How does a small protein hold on to a surface that mixes greasy side chains, scattered charges and the backbone of a β-strand? It has to cover the nonpolar patches while finding partners for the polar groups it takes out of water. That was the problem posed by this site on 3-hydroxyacyl-ACP dehydratase from a Saprospiraceae bacterium.

The target sequence: MNTLLQGEEIQSYLPQRPPIVMVDKLWHSDEKETLSGLFISEDNLFVENGHLAEPGIMENIAQTAALRAGYFFKKRNLPVPLGFIGSFKNLEIYALPKIGSDIKTTVTLLHEVMDISVFEGGVFQGDTRIASCEIKIFVMDKTKQND

The starting design, a 94-residue minibinder: KKKEYFLLTLAFDGKNISIGSPFANELETADEYIEFLEIAREFFKEEGVLNEEVDKKFDKAIEFLEKYKGLSKEEFIEELSKKSFEIIILVKKN

Folding the sequences together gives this model.
Amino acid sequence: MNTLLQGEEIQSYLPQRPPIVMVDKLWHSDEKETLSGLFISEDNLFVENGHLAEPGIMENIAQTAALRAGYFFKKRNLPVPLGFIGSFKNLEIYALPKIGSDIKTTVTLLHEVMDISVFEGGVFQGDTRIASCEIKIFVMDKTKQND
Amino acid sequence: KKKEYFLLTLAFDGKNISIGSPFANELETADEYIEFLEIAREFFKEEGVLNEEVDKKFDKAIEFLEKYKGLSKEEFIEELSKKSFEIIILVKKN
Repeated sequence: MNTLLQGEEIQSYLPQRPPIVMVDKLWHSDEKETLSGLFISEDNLFVENGHLAEPGIMENIAQTAALRAGYFFKKRNLPVPLGFIGSFKNLEIYALPKIGSDIKTTVTLLHEVMDISVFEGGVFQGDTRIASCEIKIFVMDKTKQND
Repeated sequence: KKKEYFLLTLAFDGKNISIGSPFANELETADEYIEFLEIAREFFKEEGVLNEEVDKKFDKAIEFLEKYKGLSKEEFIEELSKKSFEIIILVKKN
């Protein structure tokens, strides 16, 4: 199965850097859905007791949304708007993934209104969903005091 | 109320600094990181999740970065290469 991005390519489209990089592959991205991948390594910042902990799962979902924005805008030579993940609603975690496994994560656009985008997030091991949430992203002006 | 969480992560590993929750982040200097953290703190306050513990974590992160205000991107990274630092702010809205 071929990726759209992997390895070093991810850093061209993701603003996060080590030690907080929680996606390492992009499998698919269109206007509606983005599918990322992550191998759970032993030295991951959010690994506890041999498993990726809750904050790591949340960062993985959030960074999948960041990767969507980076991939969409940069491929079109458009400026990527500055924004942040405001909240995680209805977070449900059914399993914590183990070191040595891979996860796949979807973010699916539900709707956009003004400066707010709402996504459904889902984390999978194979065909099994292990986590879900709804995320809101707020677009911010980069600098209101500059320029 | 429904489960709602807020997360902000800032970490530095002796080579790189990164902040987790923003997407399309082009923060490069200590001054820019501090400005973003203040914006995030105000957002947490507006959402009713800026309790004493969370506020103290924002203070700690900003106080750490204030030592490097006014430095260029290159100077800032050079000074950070001598340190390690992490802070995780995770809070559930009531």

Nothing here was measured: the structures were predicted, and every effect on binding was inferred from a model's assessment of the interface. Each variant was built on the baseline, meaning the best design up to that point, and compared with it.

## Variant 1: E28Y

Glu28 sat in a binder loop, with no lasting contact to the target. With tyrosine there, predicted affinity was essentially unchanged. The ring found no partner either, and although the binder's Asn25 now met target Leu82, the starting design remained the baseline.

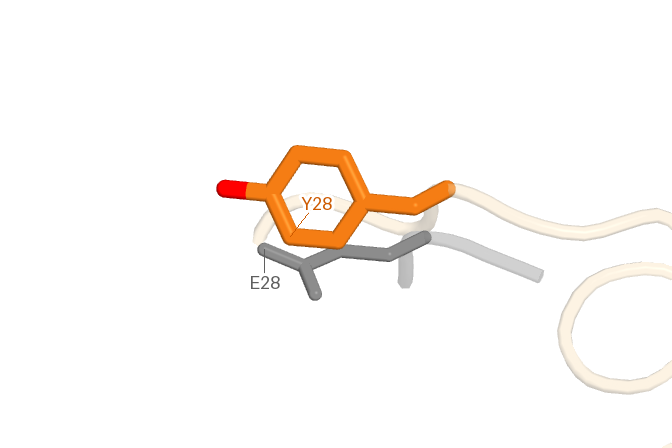
E28Y, with no target residue near enough to draw; close-ups show old side chains in gray, new ones in orange and target residues in blue. Here and below, any dashes link polar atoms that lie close in one sampled model; a bond that most other predictions lack is treated as absent in the text.

## Variant 2: K3T+A24G+E26P

All three were loop positions. Lys3 shared a backbone hydrogen bond with target Asn90, Ala24 lay against target Val80 and Leu82, and Glu26 formed a salt bridge with target Lys142.

Predicted affinity increased, and this became the baseline. Thr3 added hydrogen bonding from its backbone to Asn90, Gly24 only grazed the surface, and Pro26 settled against target Pro15 and Arg17. Proline may have stiffened the loop, but no substitution could be credited alone.

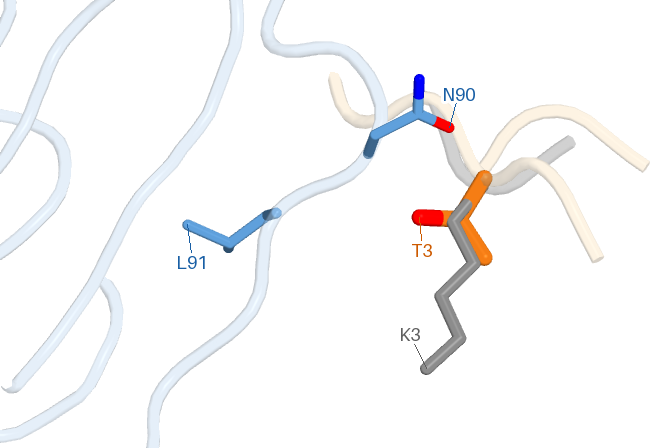
K3T beside target Asn90 and Leu91.

## Variant 3: K2R+S18K+I39Y

Lys2 touched target Asn90, and the helical Ile39 touched target Met140. Ser18, on the binder's second strand, nestled against target Arg17 and Ile20, hydrogen-bonding to the arginine's backbone.

This variant was expected to be a far weaker binder and was dropped. It could not be placed reliably on the target, so its contacts were unknown. A long, positive lysine crowded beside Arg17 was one plausible cause.

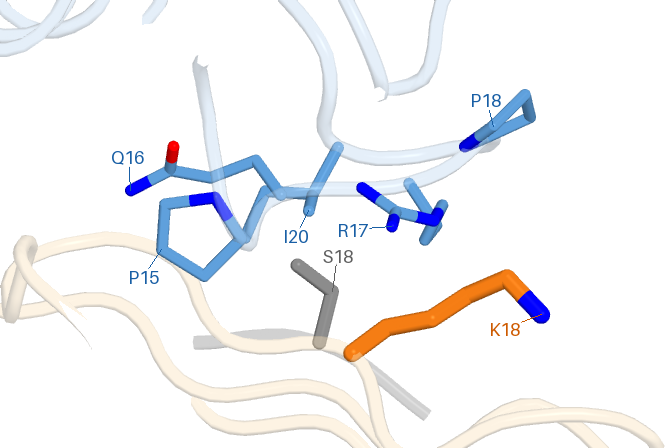
S18K among target Pro15, Gln16, Arg17, Pro18 and Ile20.

## Variant 4: I17V

Ile17, also on the second strand, only brushed target Arg17 and Pro18. Removing one carbon left the modelled interaction about as strong as before. Valine still skimmed Arg17, and the baseline stood.

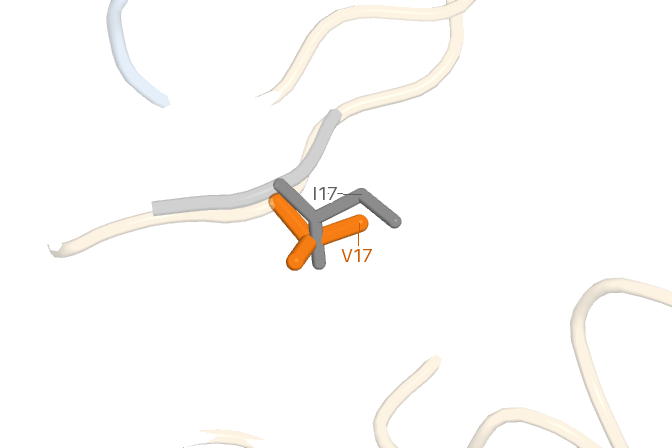
I17V, with no target residue within drawing range.

## Variant 5: L7V

Leu7 reached from the binder's first strand to Pro55, Met58 and Glu59 on a target helix. With valine, predicted affinity decreased sharply, so leucine stayed.

Val7 touched Met58 and Phe88 but missed Pro55 and Glu59, and the binder's Thr9 lost its hydrogen bond to Glu59. Leucine's shape probably both filled this nonpolar patch and positioned the strand for that bond.

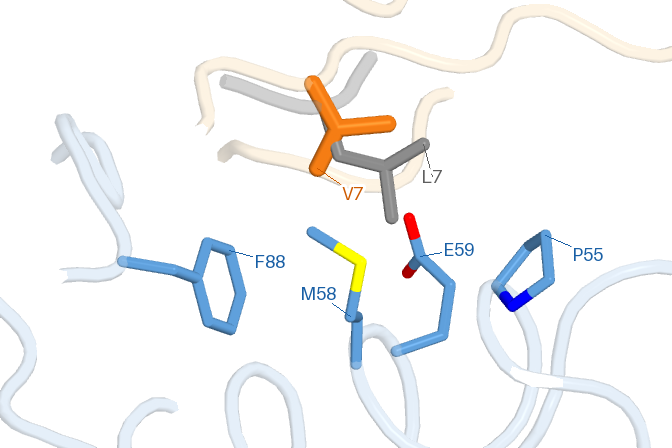
L7V against target Pro55, Met58, Glu59 and Phe88.

## Variant 6: T3P+N16D+P22G

Among these loop residues, Thr3 hydrogen-bonded to target Asn90, Asn16 lightly touched target Pro18 and Pro19, and Pro22 bonded through its backbone to target Gln16.

The modelled interaction got weaker, and the variant was set aside. Pro3, lacking an amide hydrogen, kept only part of the bonding to Asn90. Asp16 met target Arg17, and Gly22 retained the Gln16 bond. Lost hydrogen bonding or a floppier loop could have been responsible.

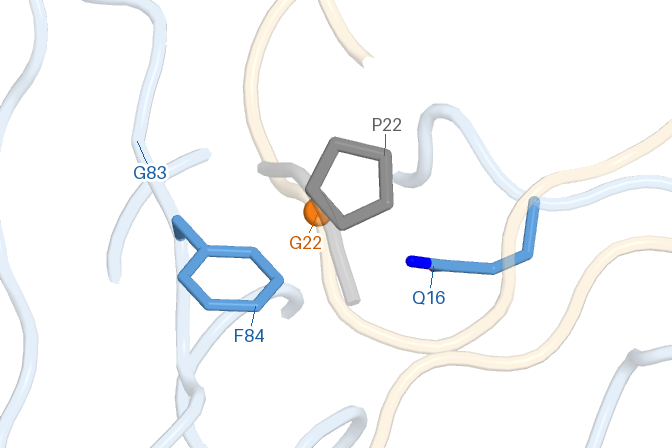
P22G near target Gln16, Gly83 and Phe84.

## Variant 7: L7M+I19K+F23L

Leu7 rested on the target helix, while Ile19 skimmed target Gln16 and Ile20. Phe23 reached from a loop into a pocket of target Ala66, Ala69, Gly83, Phe84 and Ile137, pairing its backbone with Gly83.

Predicted affinity was lower, and the baseline held. Met7 kept leucine's partners and added Phe88, yet the bond from Thr9 to Glu59 vanished again. Lys19 stayed peripheral, and Leu23 lost Ala69, Phe84 and the Gly83 pairing. Nonpolar character alone was apparently insufficient, though the blame could not be apportioned.

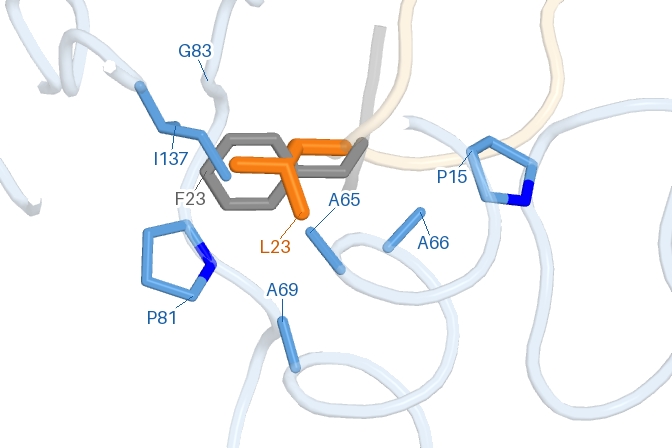
F23L in the target pocket around Ala66, Ala69, Gly83 and Ile137.

## Variant 8: P26L

Pro26 leaned on target Pro15 and Arg17. Leucine made little difference to predicted affinity and was not adopted. It kept the Pro15 contact and lost Arg17, suggesting that proline's rigidity was not essential here.

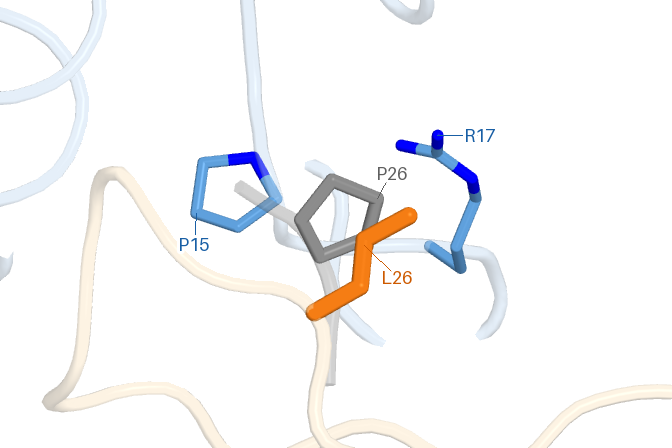
P26L next to target Pro15 and Arg17.

## Variant 9: Y5T

Tyr5, on the first strand, paired its backbone with target Phe88 and laid its ring against target Leu91. With threonine, the modelled interaction got stronger, giving a new baseline.

Thr5 preserved the pairing and touched Met58 instead. Farther along, the binder's Ile19 gained a backbone hydrogen bond to target Gln16, and its Ser21 bonded to the backbone of target Ile85. A compact, β-branched residue suits a strand, and may have let the binder seat more closely.

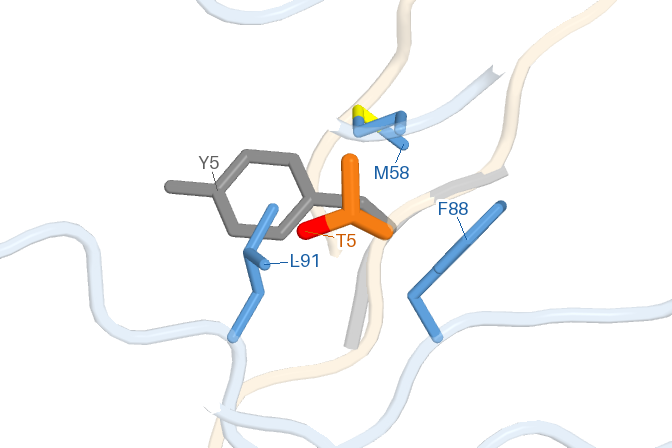
Y5T with target Met58, Phe88 and Leu91.

## Variant 10: F23I+N25S+K92V

Phe23 occupied its pocket, now touching target Ala65 and Ile85 too. Asn25 grazed target Pro15 and Leu82, and Lys92, on the third strand, formed a salt bridge with target Glu54.

Predicted affinity was higher, and all three substitutions were carried forward. Ile23 contacted Ala66, Gly83, Phe84, Ile85 and Ile137 and, unlike the earlier leucine, kept the backbone bond to Gly83. Ser25 remained marginal, and Val92 had no steady partner. Isoleucine's fit might explain the gain, but it was never tested alone.

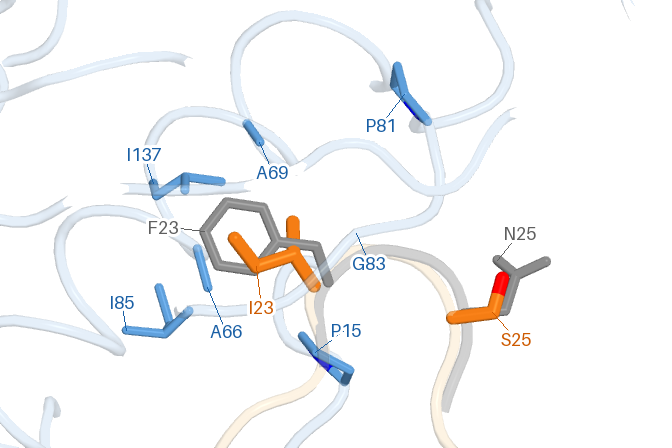
F23I+N25S near target Pro15, Ala66, Gly83, Ile85 and Ile137.

## Variant 11: I17V

The same trim was tried on the newer baseline, where Ile17 again lay just within reach of target Arg17 and Pro18. Predicted affinity decreased, and isoleucine was retained.

Valine made the same faint contacts, so they did not explain the result. However, the bond from Ile19 to target Gln16, which appeared only after the earlier test, was lost. Ile17 may have supported it indirectly.

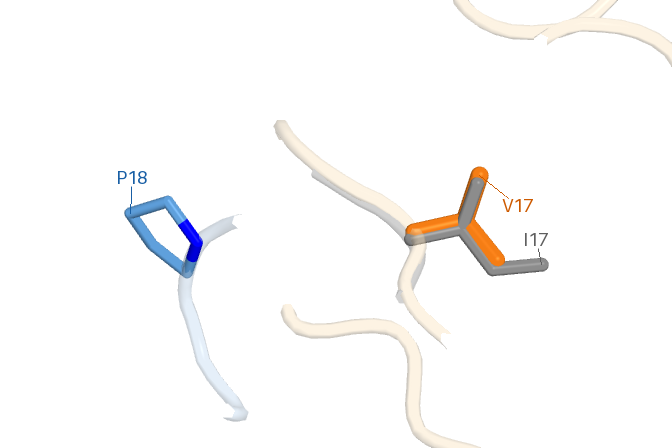
I17V near target Pro18.

## Variant 12: T5Y+D13M+P22G

Thr5 touched target Met58 and paired with Phe88. In the loops, Asp13 lay against target Pro19 and Pro22 bonded to target Gln16.

The modelled interaction became much weaker, and nothing was kept. Tyr5 regained Leu91, while Met13 and Gly22 preserved their predecessors' contacts, but Ile19 lost its Gln16 bond. Given variant 9, tyrosine probably contributed, though glycine at 22 had also appeared in a variant with lower predicted affinity.

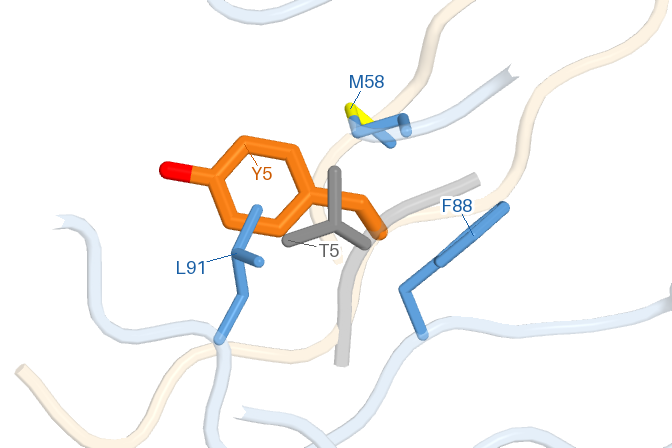
T5Y with target Met58, Phe88 and Leu91.

## Variant 13: K1S+I17V+F43M

Lys1 made glancing contact with target Asn90, as Ile17 did with Arg17 and Pro18. Phe43, on the binder's helix, covered target Phe84, Gly86 and Phe138.

Predicted affinity fell steeply, leaving the baseline in place. Ser1 and Val17 stayed marginal, Met43 no longer reached Gly86, and the Ile19 bond to Gln16 and Ser21's side-chain bond to Ile85 disappeared. A flat ring probably suited the bare surface over glycine, although I17V carried a predicted cost of its own.

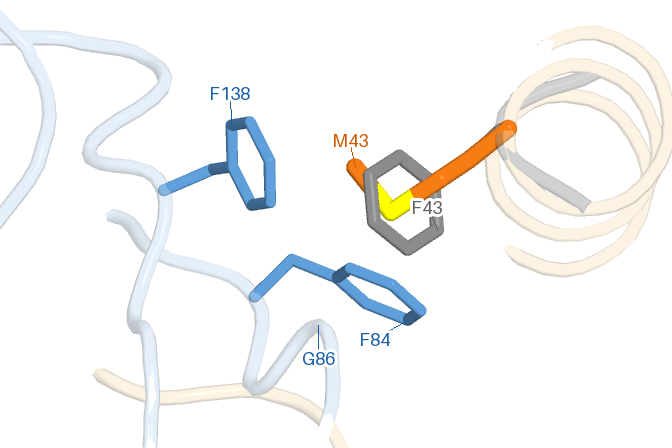
F43M over target Phe84, Gly86 and Phe138.

## Variant 14: P22Q+E86M+I88A

Pro22 held its backbone bond to target Gln16. On the third strand, Glu86 skimmed target Leu45 and Ile88 rested on target Phe46.

Predicted affinity hardly moved, so the baseline stayed. Gln22 kept the bond and added target Pro15 and Leu82. Ala88 lost touch with the target, while Met86 covered Leu45 and Phe46, perhaps compensating.

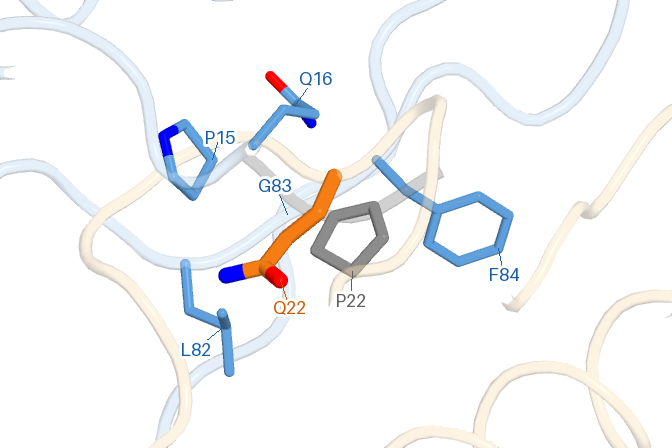
P22Q among target Pro15, Gln16, Leu82, Gly83 and Phe84.

## Variant 15: T9K+L10Y+I19Q

Thr9 touched target Phe46 and hydrogen-bonded to Glu59. Its neighbour Leu10 brushed target Ile20, and Ile19 bonded through its backbone to target Gln16.

The result was expected to be a much weaker binder and was discarded. The binder shifted position: Lys9 and Tyr10 had no stable contacts, Gln19 only grazed the region around Met58 and Glu59, and Leu7 left Pro55 and Met58. Lysine formed no salt bridge with Glu59, perhaps because the larger side chains could not fit the original arrangement.

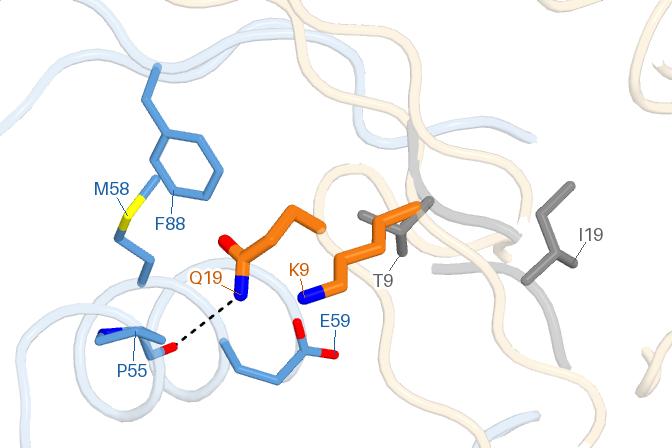
T9K+I19Q near target Pro55, Met58, Glu59 and Phe88, with the old binder overlaid on the new pose.

## What this target wants

The best design was variant 10, carrying K3T+Y5T+F23I+A24G+N25S+E26P+K92V. Its predicted affinity was far higher than the starting design's, and its interface was modelled with confidence.

Its sequence: KKTETFLLTLAFDGKNISIGSPIGSPLETADEYIEFLEIAREFFKEEGVLNEEVDKKFDKAIEFLEKYKGLSKEEFIEELSKKSFEIIILVVKN

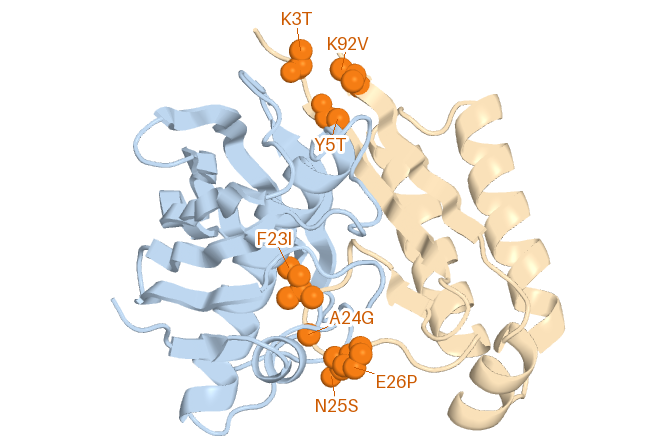
The final complex, with the target pale blue, the binder pale orange and side chains differing from the start as orange spheres.

The predictions favored a binder anchored by backbone hydrogen bonds: positions 3 and 5 to target Asn90 and Phe88, 21 and 23 to Ile85 and Gly83, and 19, 20 and 22 to Gln16. Along the first strand, they favored compact threonine at 5, leucine at 7 against Pro55 and Met58, and threonine at 9 bonding to Glu59. Isoleucine at 17 seemed to act as indirect support. With less certainty, since these changed only in groups, they favored small, polar Ser18 by Arg17, nonpolar Ile23 in the pocket by Ala66 and Ile137, and aromatic Phe43 over Gly86.

They argued against tyrosine at 5 and valine at 7 or 17, and more tentatively against glycine at 22 and lysine at 9 or 18. The salt bridges to target Lys142 and Glu54 appeared dispensable, while close fit and intact hydrogen bonds seemed to matter more.